A binder for this site on the copper chaperone CopZ, from an unclassified Massilia, faced a mixed chemical problem. A helix presented greasy side chains interspersed with charges, while a neighbouring strand offered backbone groups in need of hydrogen-bond partners. All structures and binding outcomes described here came from computation, and none from experiment.

Target sequence: MIHHSLQLASVLDVAGVIKVMDALRAVPGVDAVEAVSGERVVEVRFDQNRTSPQELGTVLARSGYPQQATRHAGGSCCGGCGG

Starting 67-residue minibinder: SHRAFFERLARRYGYSRAFARAIARRLERAARRRGRSLRGVRYRADPSRPPAEEMIDYLVSVMRRLQ

Structure prediction before any mutation:
Amino acid sequence: MIHHSLQLASVLDVAGVIKVMDALRAVPGVDAVEAVSGERVVEVRFDQNRTSPQELGTVLARSGYPQQATRHAGGSCCGGCGG
Amino acid sequence: SHRAFFERLARRYGYSRAFARAIARRLERAARRRGRSLRGVRYRADPSRPPAEEMIDYLVSVMRRLQ
Repeated sequence: MIHHSLQLASVLDVAGVIKVMDALRAVPGVDAVEAVSGERVVEVRFDQNRTSPQELGTVLARSGYPQQATRHAGGSCCGGCGG
Repeated sequence: SHRAFFERLARRYGYSRAFARAIARRLERAARRRGRSLRGVRYRADPSRPPAEEMIDYLVSVMRRLQ
């Protein structure tokens, strides 16, 4: 079993906590899932032989809760957005 | 009480994600009207428990933050 923290792009409201729990609980190999309203982190414990952090992240993204991404264009122009 | 109320509603509507999210949204609206925070409420999913029971426990905990 592996413990993993998923950092989300959005803060979980009360409804969001329910949605992520339901989504991750459906993944085979997930042993425990925990989230707190008002936070951006989801804690999971899973069997690495049955699933992976990538699969869990994909499931959450499909549910509308993509993980935080590294931004390489945050302080620089991304081409067309500056005008 | 709040638990019995939520259990009755869940049985009537077939206990679904849409039902649970609808209740959560109503609680969030009520919290905003009352100036209350619903942050810090923990949901713990466990394969040894039925999902319906976990969800109702969570909603009861949220309701306590409004009182």

In the starting model, the binder's strand paired with the target's backbone at V33, A35 and S37. The binder's second and third helices lay against the target helix running from V14 to R25. Each trial was made from, and compared with, the best design so far, called the parent sequence.

## Trial 1

The predicted effect of R39N/G40P on binding was a large reduction. No reliable complex emerged. Binder loop residue R39 had rested on target G38, and G40, at the start of the strand, had hydrogen-bonded to target S37. Proline lacks an amide hydrogen and may have disrupted that pairing, although neither swap was tested alone.

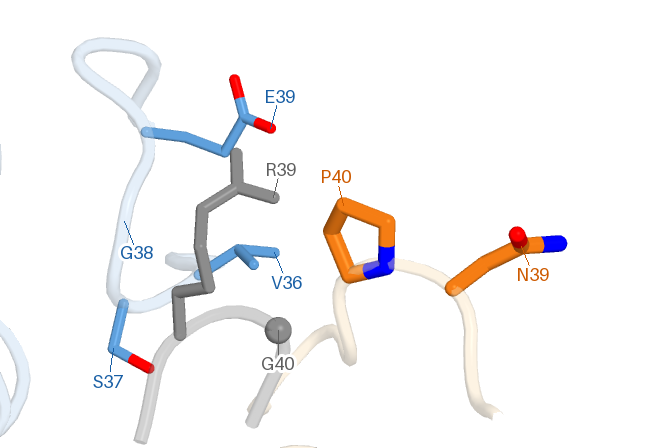
R39N/G40P near target V36, S37, G38 and E39, with old side chains gray, new ones orange and target residues blue. Dashes in these pictures mark polar contacts in a single prediction; the discussion ignores those that don't recur across predictions.

## Trial 2

Introducing A20R/L38M gave much looser predicted binding. The model could not place the binder with confidence. A20, in the second helix, had touched target I18, while loop residue L38 had covered target V14 and bonded through its backbone to target S37. A long, charged arginine may have fitted poorly beside isoleucine, but the methionine could also have contributed.

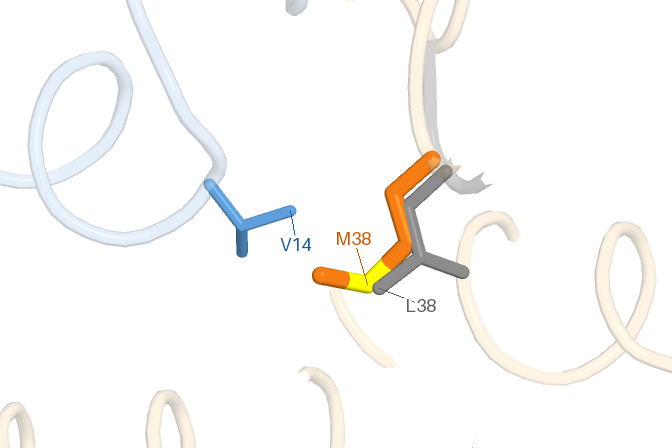
L38M beside target V14.

## Trial 3

L38A/Y43T seemed to hurt predicted binding severely. Again the binder's position was uncertain. Both swaps shortened side chains that had covered nonpolar surface: L38 on target V14, and strand residue Y43 on target V17 and M21. Lost packing was a plausible cause.

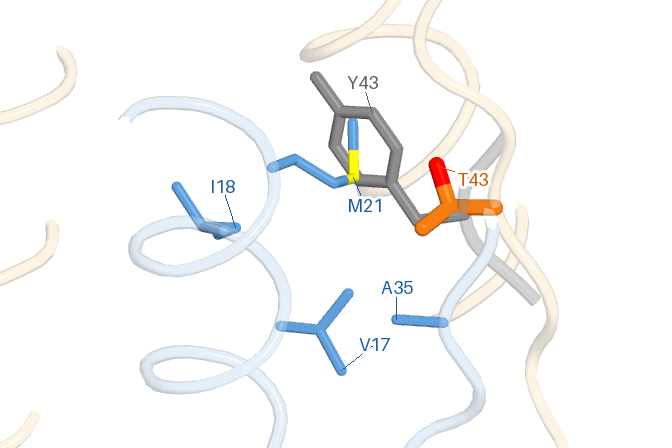
Y43T with target V17, I18, M21 and A35.

## Trial 4

The computed effect of P47A/Y58F was an improvement. In the loop after the strand, A47 kept proline's contact with target D31 and added a backbone hydrogen bond to it, plausibly through the newly available amide hydrogen. In the third helix, F58 gave up tyrosine's hydrogen bond to the target V14 backbone but still lay against target V14, V17 and I18, a greasy patch suited to a plain aromatic ring. Either swap could have supplied the gain, and both entered the parent sequence.

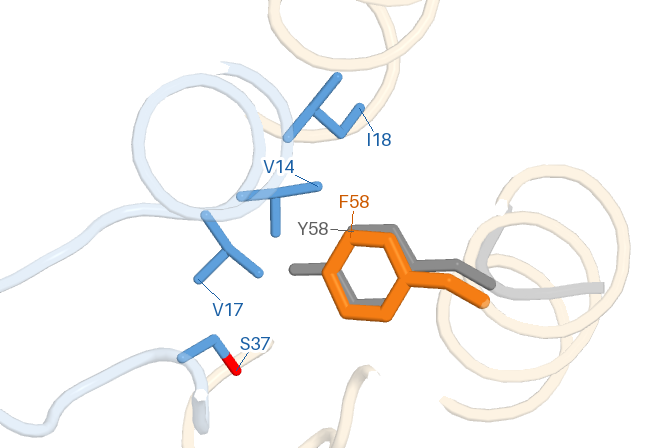
Y58F among target V14, V17, I18 and S37.

## Trial 5

With R42Q/F58Y, the model predicted far weaker binding. On the binder strand, Q42 still touched target E34 and V36, but a neutral hydrogen bond replaced the salt bridge to E34. Y58 kept the ring's packing without regaining its earlier hydrogen bond. A lost charge pair and an unpartnered hydroxyl might both have been costly, and the parent sequence stood.

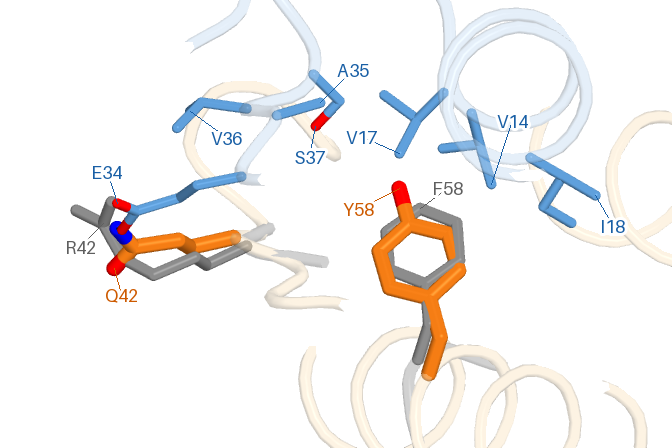
R42Q/F58Y with target V14, V17, I18, E34 and V36.

## Trial 6

E54K/V62Y appeared highly damaging to predicted binding. In the third helix, E54 had formed a salt bridge with target R25, and V62 had touched target V14. Neither replacement held a stable contact, and binder F58 lost touch with target V17. Lysine would be expected to repel the arginine, while tyrosine may have been too bulky for valine's place.

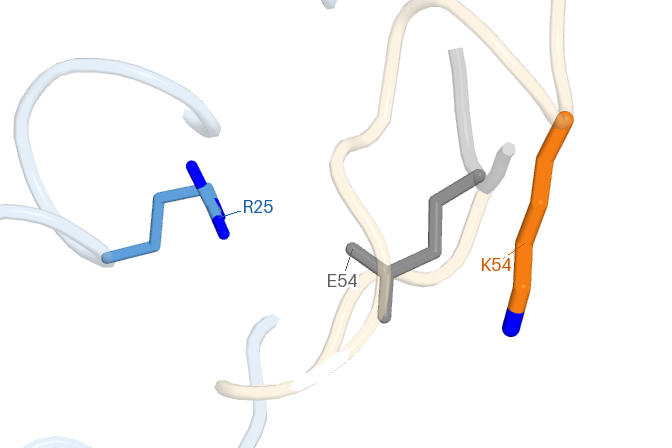
E54K beside target R25.

## Trial 7

The modelled effect of R39N/G40Y was a steep decline. No dependable arrangement of the chains was found. Binder R39 had touched target G38 and hydrogen-bonded to its backbone, while G40 had paired with target S37. R39N was shared with trial 1, which cast suspicion on losing the long arginine, though the tyrosine could not be cleared.

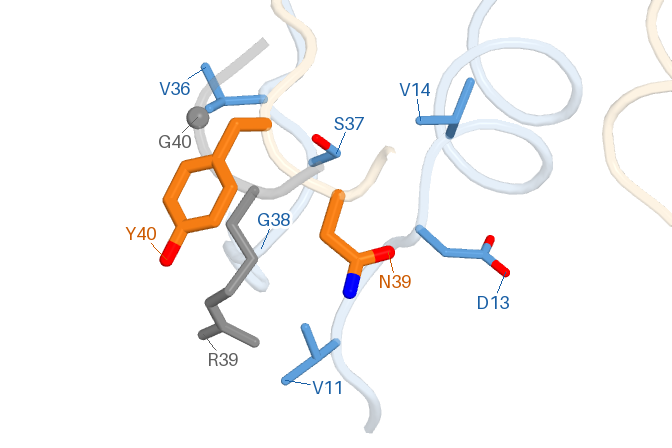
R39N/G40Y near target V14, V36, S37 and G38.

## Trial 8

Introducing Y43R alone greatly weakened predicted binding. The complex was no longer confidently modelled. In the parent sequence, Y43 paired its backbone with target A35 and laid its ring against target V17, I18 and M21. Arginine could in principle make the same backbone bonds, so the likelier problem was exchanging a ring for a charge on this hydrophobic surface.

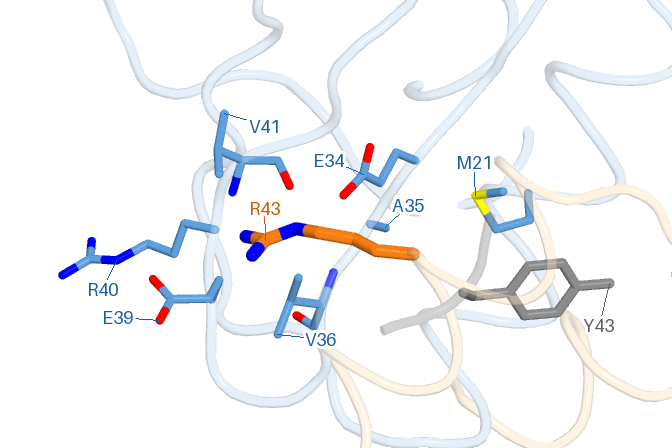
Y43R, overlaid on the parent sequence's pose, near target M21, E34, A35 and V36.

## Trial 9

E28L/L38E seemed to harm predicted binding badly. In the second helix, L28 removed a negative charge near target D13 and still touched target V14, but lost glutamate's hydrogen bonds to the target V14 and A15 backbone. E38 kept the backbone bond to target S37 while losing leucine's packing on V14. Placing a carboxylate by that valine may have outweighed any relief from repulsion.

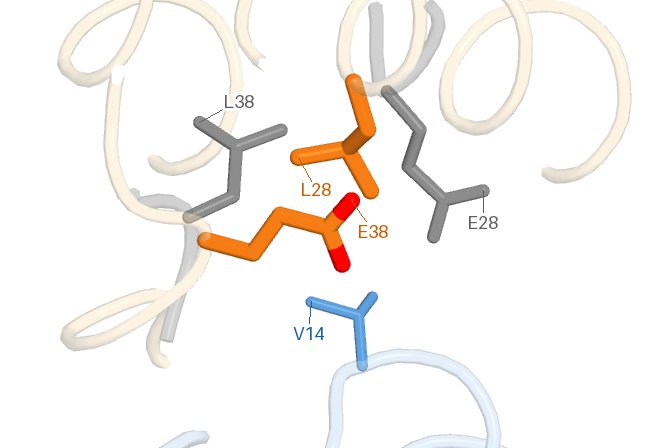
E28L/L38E near target V14, with the old binder overlaid on the new pose.

## Trial 10

The predicted effect of A45G was neutral. This strand position kept its backbone hydrogen bonding with target V33, suggesting that the methyl group added little. The swap was not retained.

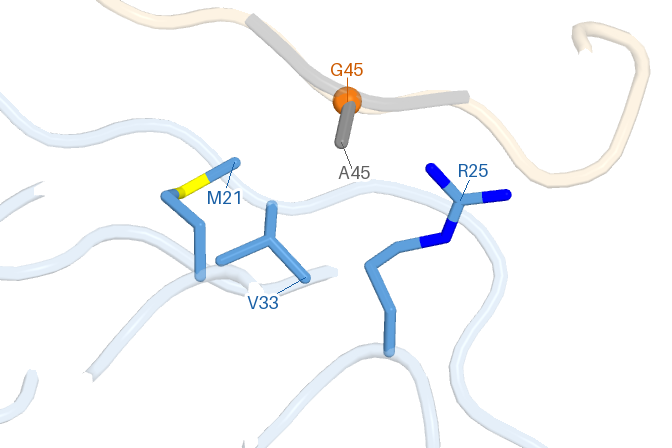
A45G with target M21, R25 and V33.

## Trial 11

With E54D, predicted binding held steady. The shorter acid preserved the salt bridge to target R25, and binder P51 came into contact with the same arginine. Either acid apparently could serve, and the parent sequence kept E54.

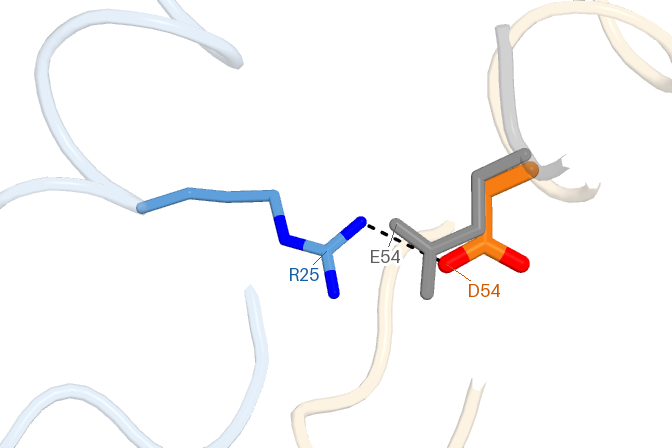
E54D beside target R25.

## Trial 12

R21L/E28R seemed to help predicted binding. Both swaps lay in the second helix. R21 had touched target I18 and K19; leucine kept those contacts, added target A15 and removed a positive charge near the lysine. R28 replaced like-charge proximity to target D13 with a salt bridge, although glutamate's bonds to the target backbone were lost, as was binder A24's packing on target V14 and A15. Both changes made chemical sense, but their shares could not be separated. Both joined the parent sequence.

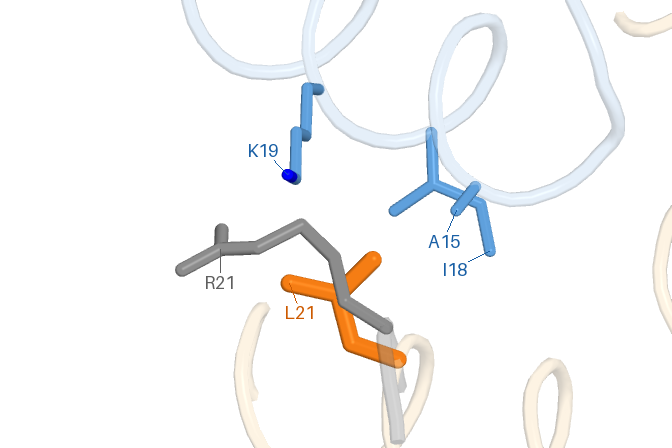
R21L against target A15, I18 and K19.

## Trial 13

The computed effect of A47L was a reduction in binding. Leucine retained the loop's backbone bond to target D31 and added packing on target V30 and D31. However, neighbouring binder D46 lost its contacts with target R25 and A32, and Y43 lost touch with target I18. The larger side chain may have shifted the strand enough to cancel its own benefit, so A47 stayed.

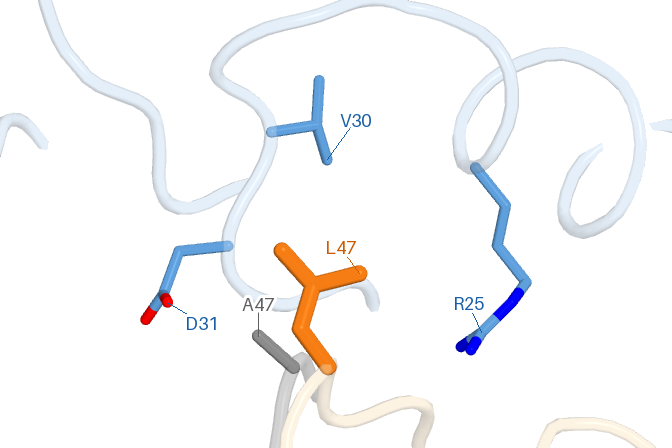
A47L near target R25, V30 and D31.

## Trial 14

Introducing E54D/L59A loosened predicted binding. D54 kept the salt bridge to target R25. L59, also in the third helix, had only grazed target I18, and alanine made no lasting contact. Meanwhile the second helix rearranged its contacts, with binder A20 and L21 losing target I18 and A15, respectively. Leucine may therefore have supported the binder's own fold. The pair was discarded.

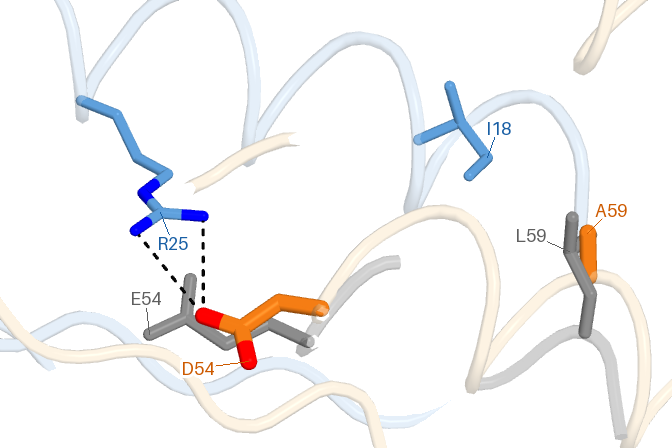
E54D/L59A with target I18 and R25.

## Trial 15

G40R/R64D seemed not to matter for predicted binding. R40 maintained glycine's backbone bonds to target S37, and third-helix position 64 had no persistent target contact with either charge. Glycine was thus apparently dispensable at position 40, adding to the suspicion around R39N in trials 1 and 7. Neither swap was kept.

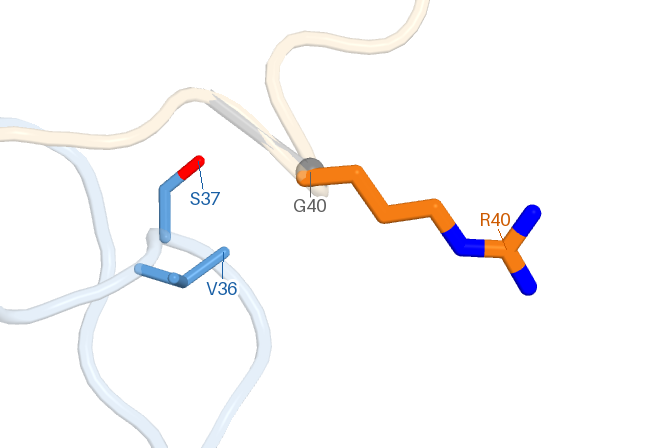
G40R beside target V36 and S37.

## Trial 16

The predicted effect of L21R/F58Y was a decrease in binding. R21 held none of leucine's contacts with target A15, I18 and K19. Binder F5 took up that surface, while binder R17 and A20 lost target D22 and I18. Y58 kept its packing and this time hydrogen-bonded to the target V14 backbone. These contacts pointed more toward position 21, though the reversions were not separated. The parent sequence was unchanged.

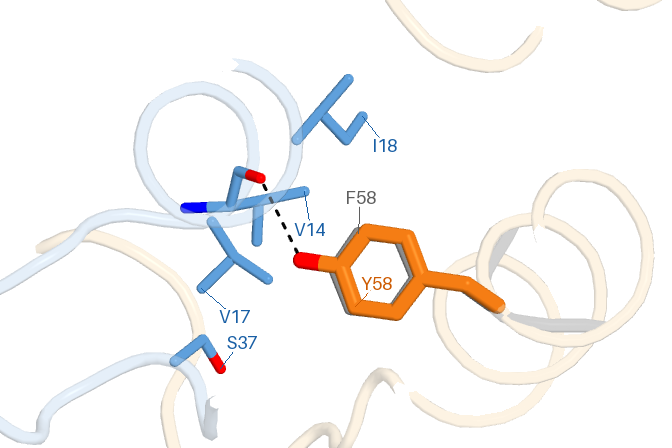
F58Y among target V14, V17, I18 and S37.

## Trial 17

Introducing E54D, now alongside L21 and R28, gave tighter predicted binding. The salt bridge to target R25 persisted. Binder P51 gained packing on that arginine and A47 on target D31, while R28 lost its bridge to target D13 and D46 its contact with target A32. These contacts did not clearly explain why a swap that was neutral in trial 11 helped here. The result did implicate L59A in the decline of trial 14. D54 entered the parent sequence.

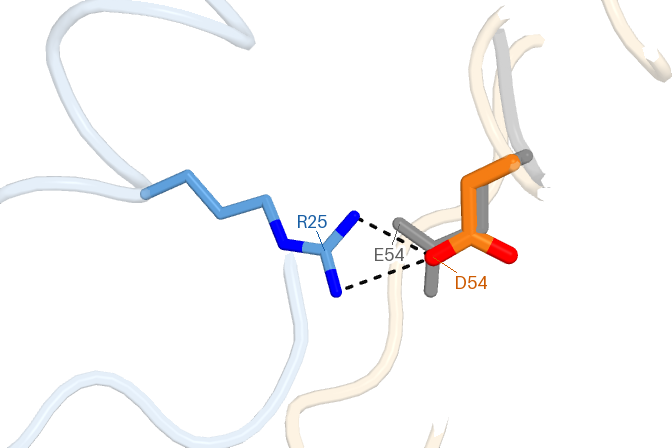
E54D next to target R25.

## Trial 18

R39Y/R42T appeared to hurt predicted binding greatly. The model found no trustworthy placement for the binder. The swaps removed both the arginine that hydrogen-bonded to the target G38 backbone and the one that paired with target E34 and lay on V36. Neither replacement was charged, and either loss might have been responsible.

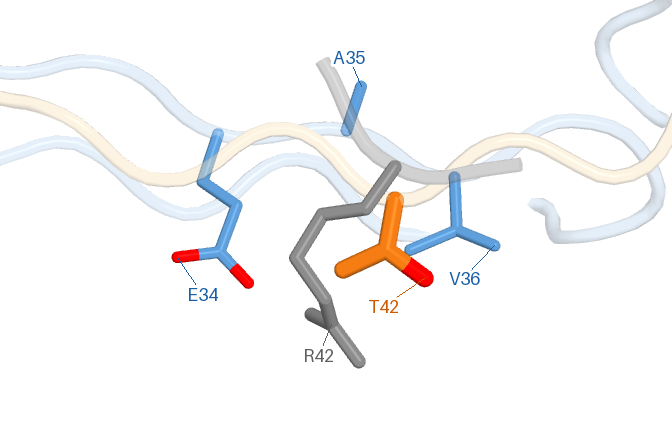
R42T, overlaid on the parent sequence's pose, near target E34, A35 and V36.

## The resulting design

The best design came from trial 17 and carried R21L/E28R/P47A/E54D/Y58F. Its interface was modelled with confidence, and its predicted binding was far better than that of the starting design.

Final sequence: SHRAFFERLARRYGYSRAFALAIARRLRRAARRRGRSLRGVRYRADASRPPAEDMIDFLVSVMRRLQ

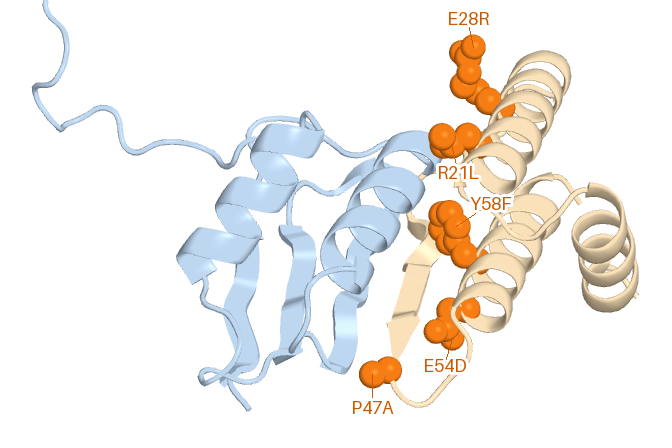
The whole final complex, with the target pale blue, the binder pale orange and side chains that differ from the start as orange spheres.

## What the predictions favored

The predictions favored a binder strand paired along the target's edge, with binder positions 40 and 41 at target S37, 43 at A35, 45 at V33 and 47 at D31. Positions 40 and 45 tolerated the changes to arginine and glycine, respectively, whereas position 47 did better with alanine than with leucine.

Hydrophobic side chains covered target V14, A15, V17, I18 and M21. The clearest case was the ring of binder Y43, joined by L21, L38, F58 and V62, with small A20 alongside and L59 probably supporting the fold. Around this patch, the preferred designs placed an acid at binder position 54 against target R25, R42 and R44 against target E34, and R39 at the target G38 backbone. Binder R28 arrived with an improvement, but its salt bridge to target D13 did not persist.

The predictions argued against arginine at binder position 43 and against shortening L59. From paired swaps only, they also cautioned against charge at positions 20, 21 or 38, lysine at 54, proline at 40, a bulky ring at 62, and replacing R39 or R42.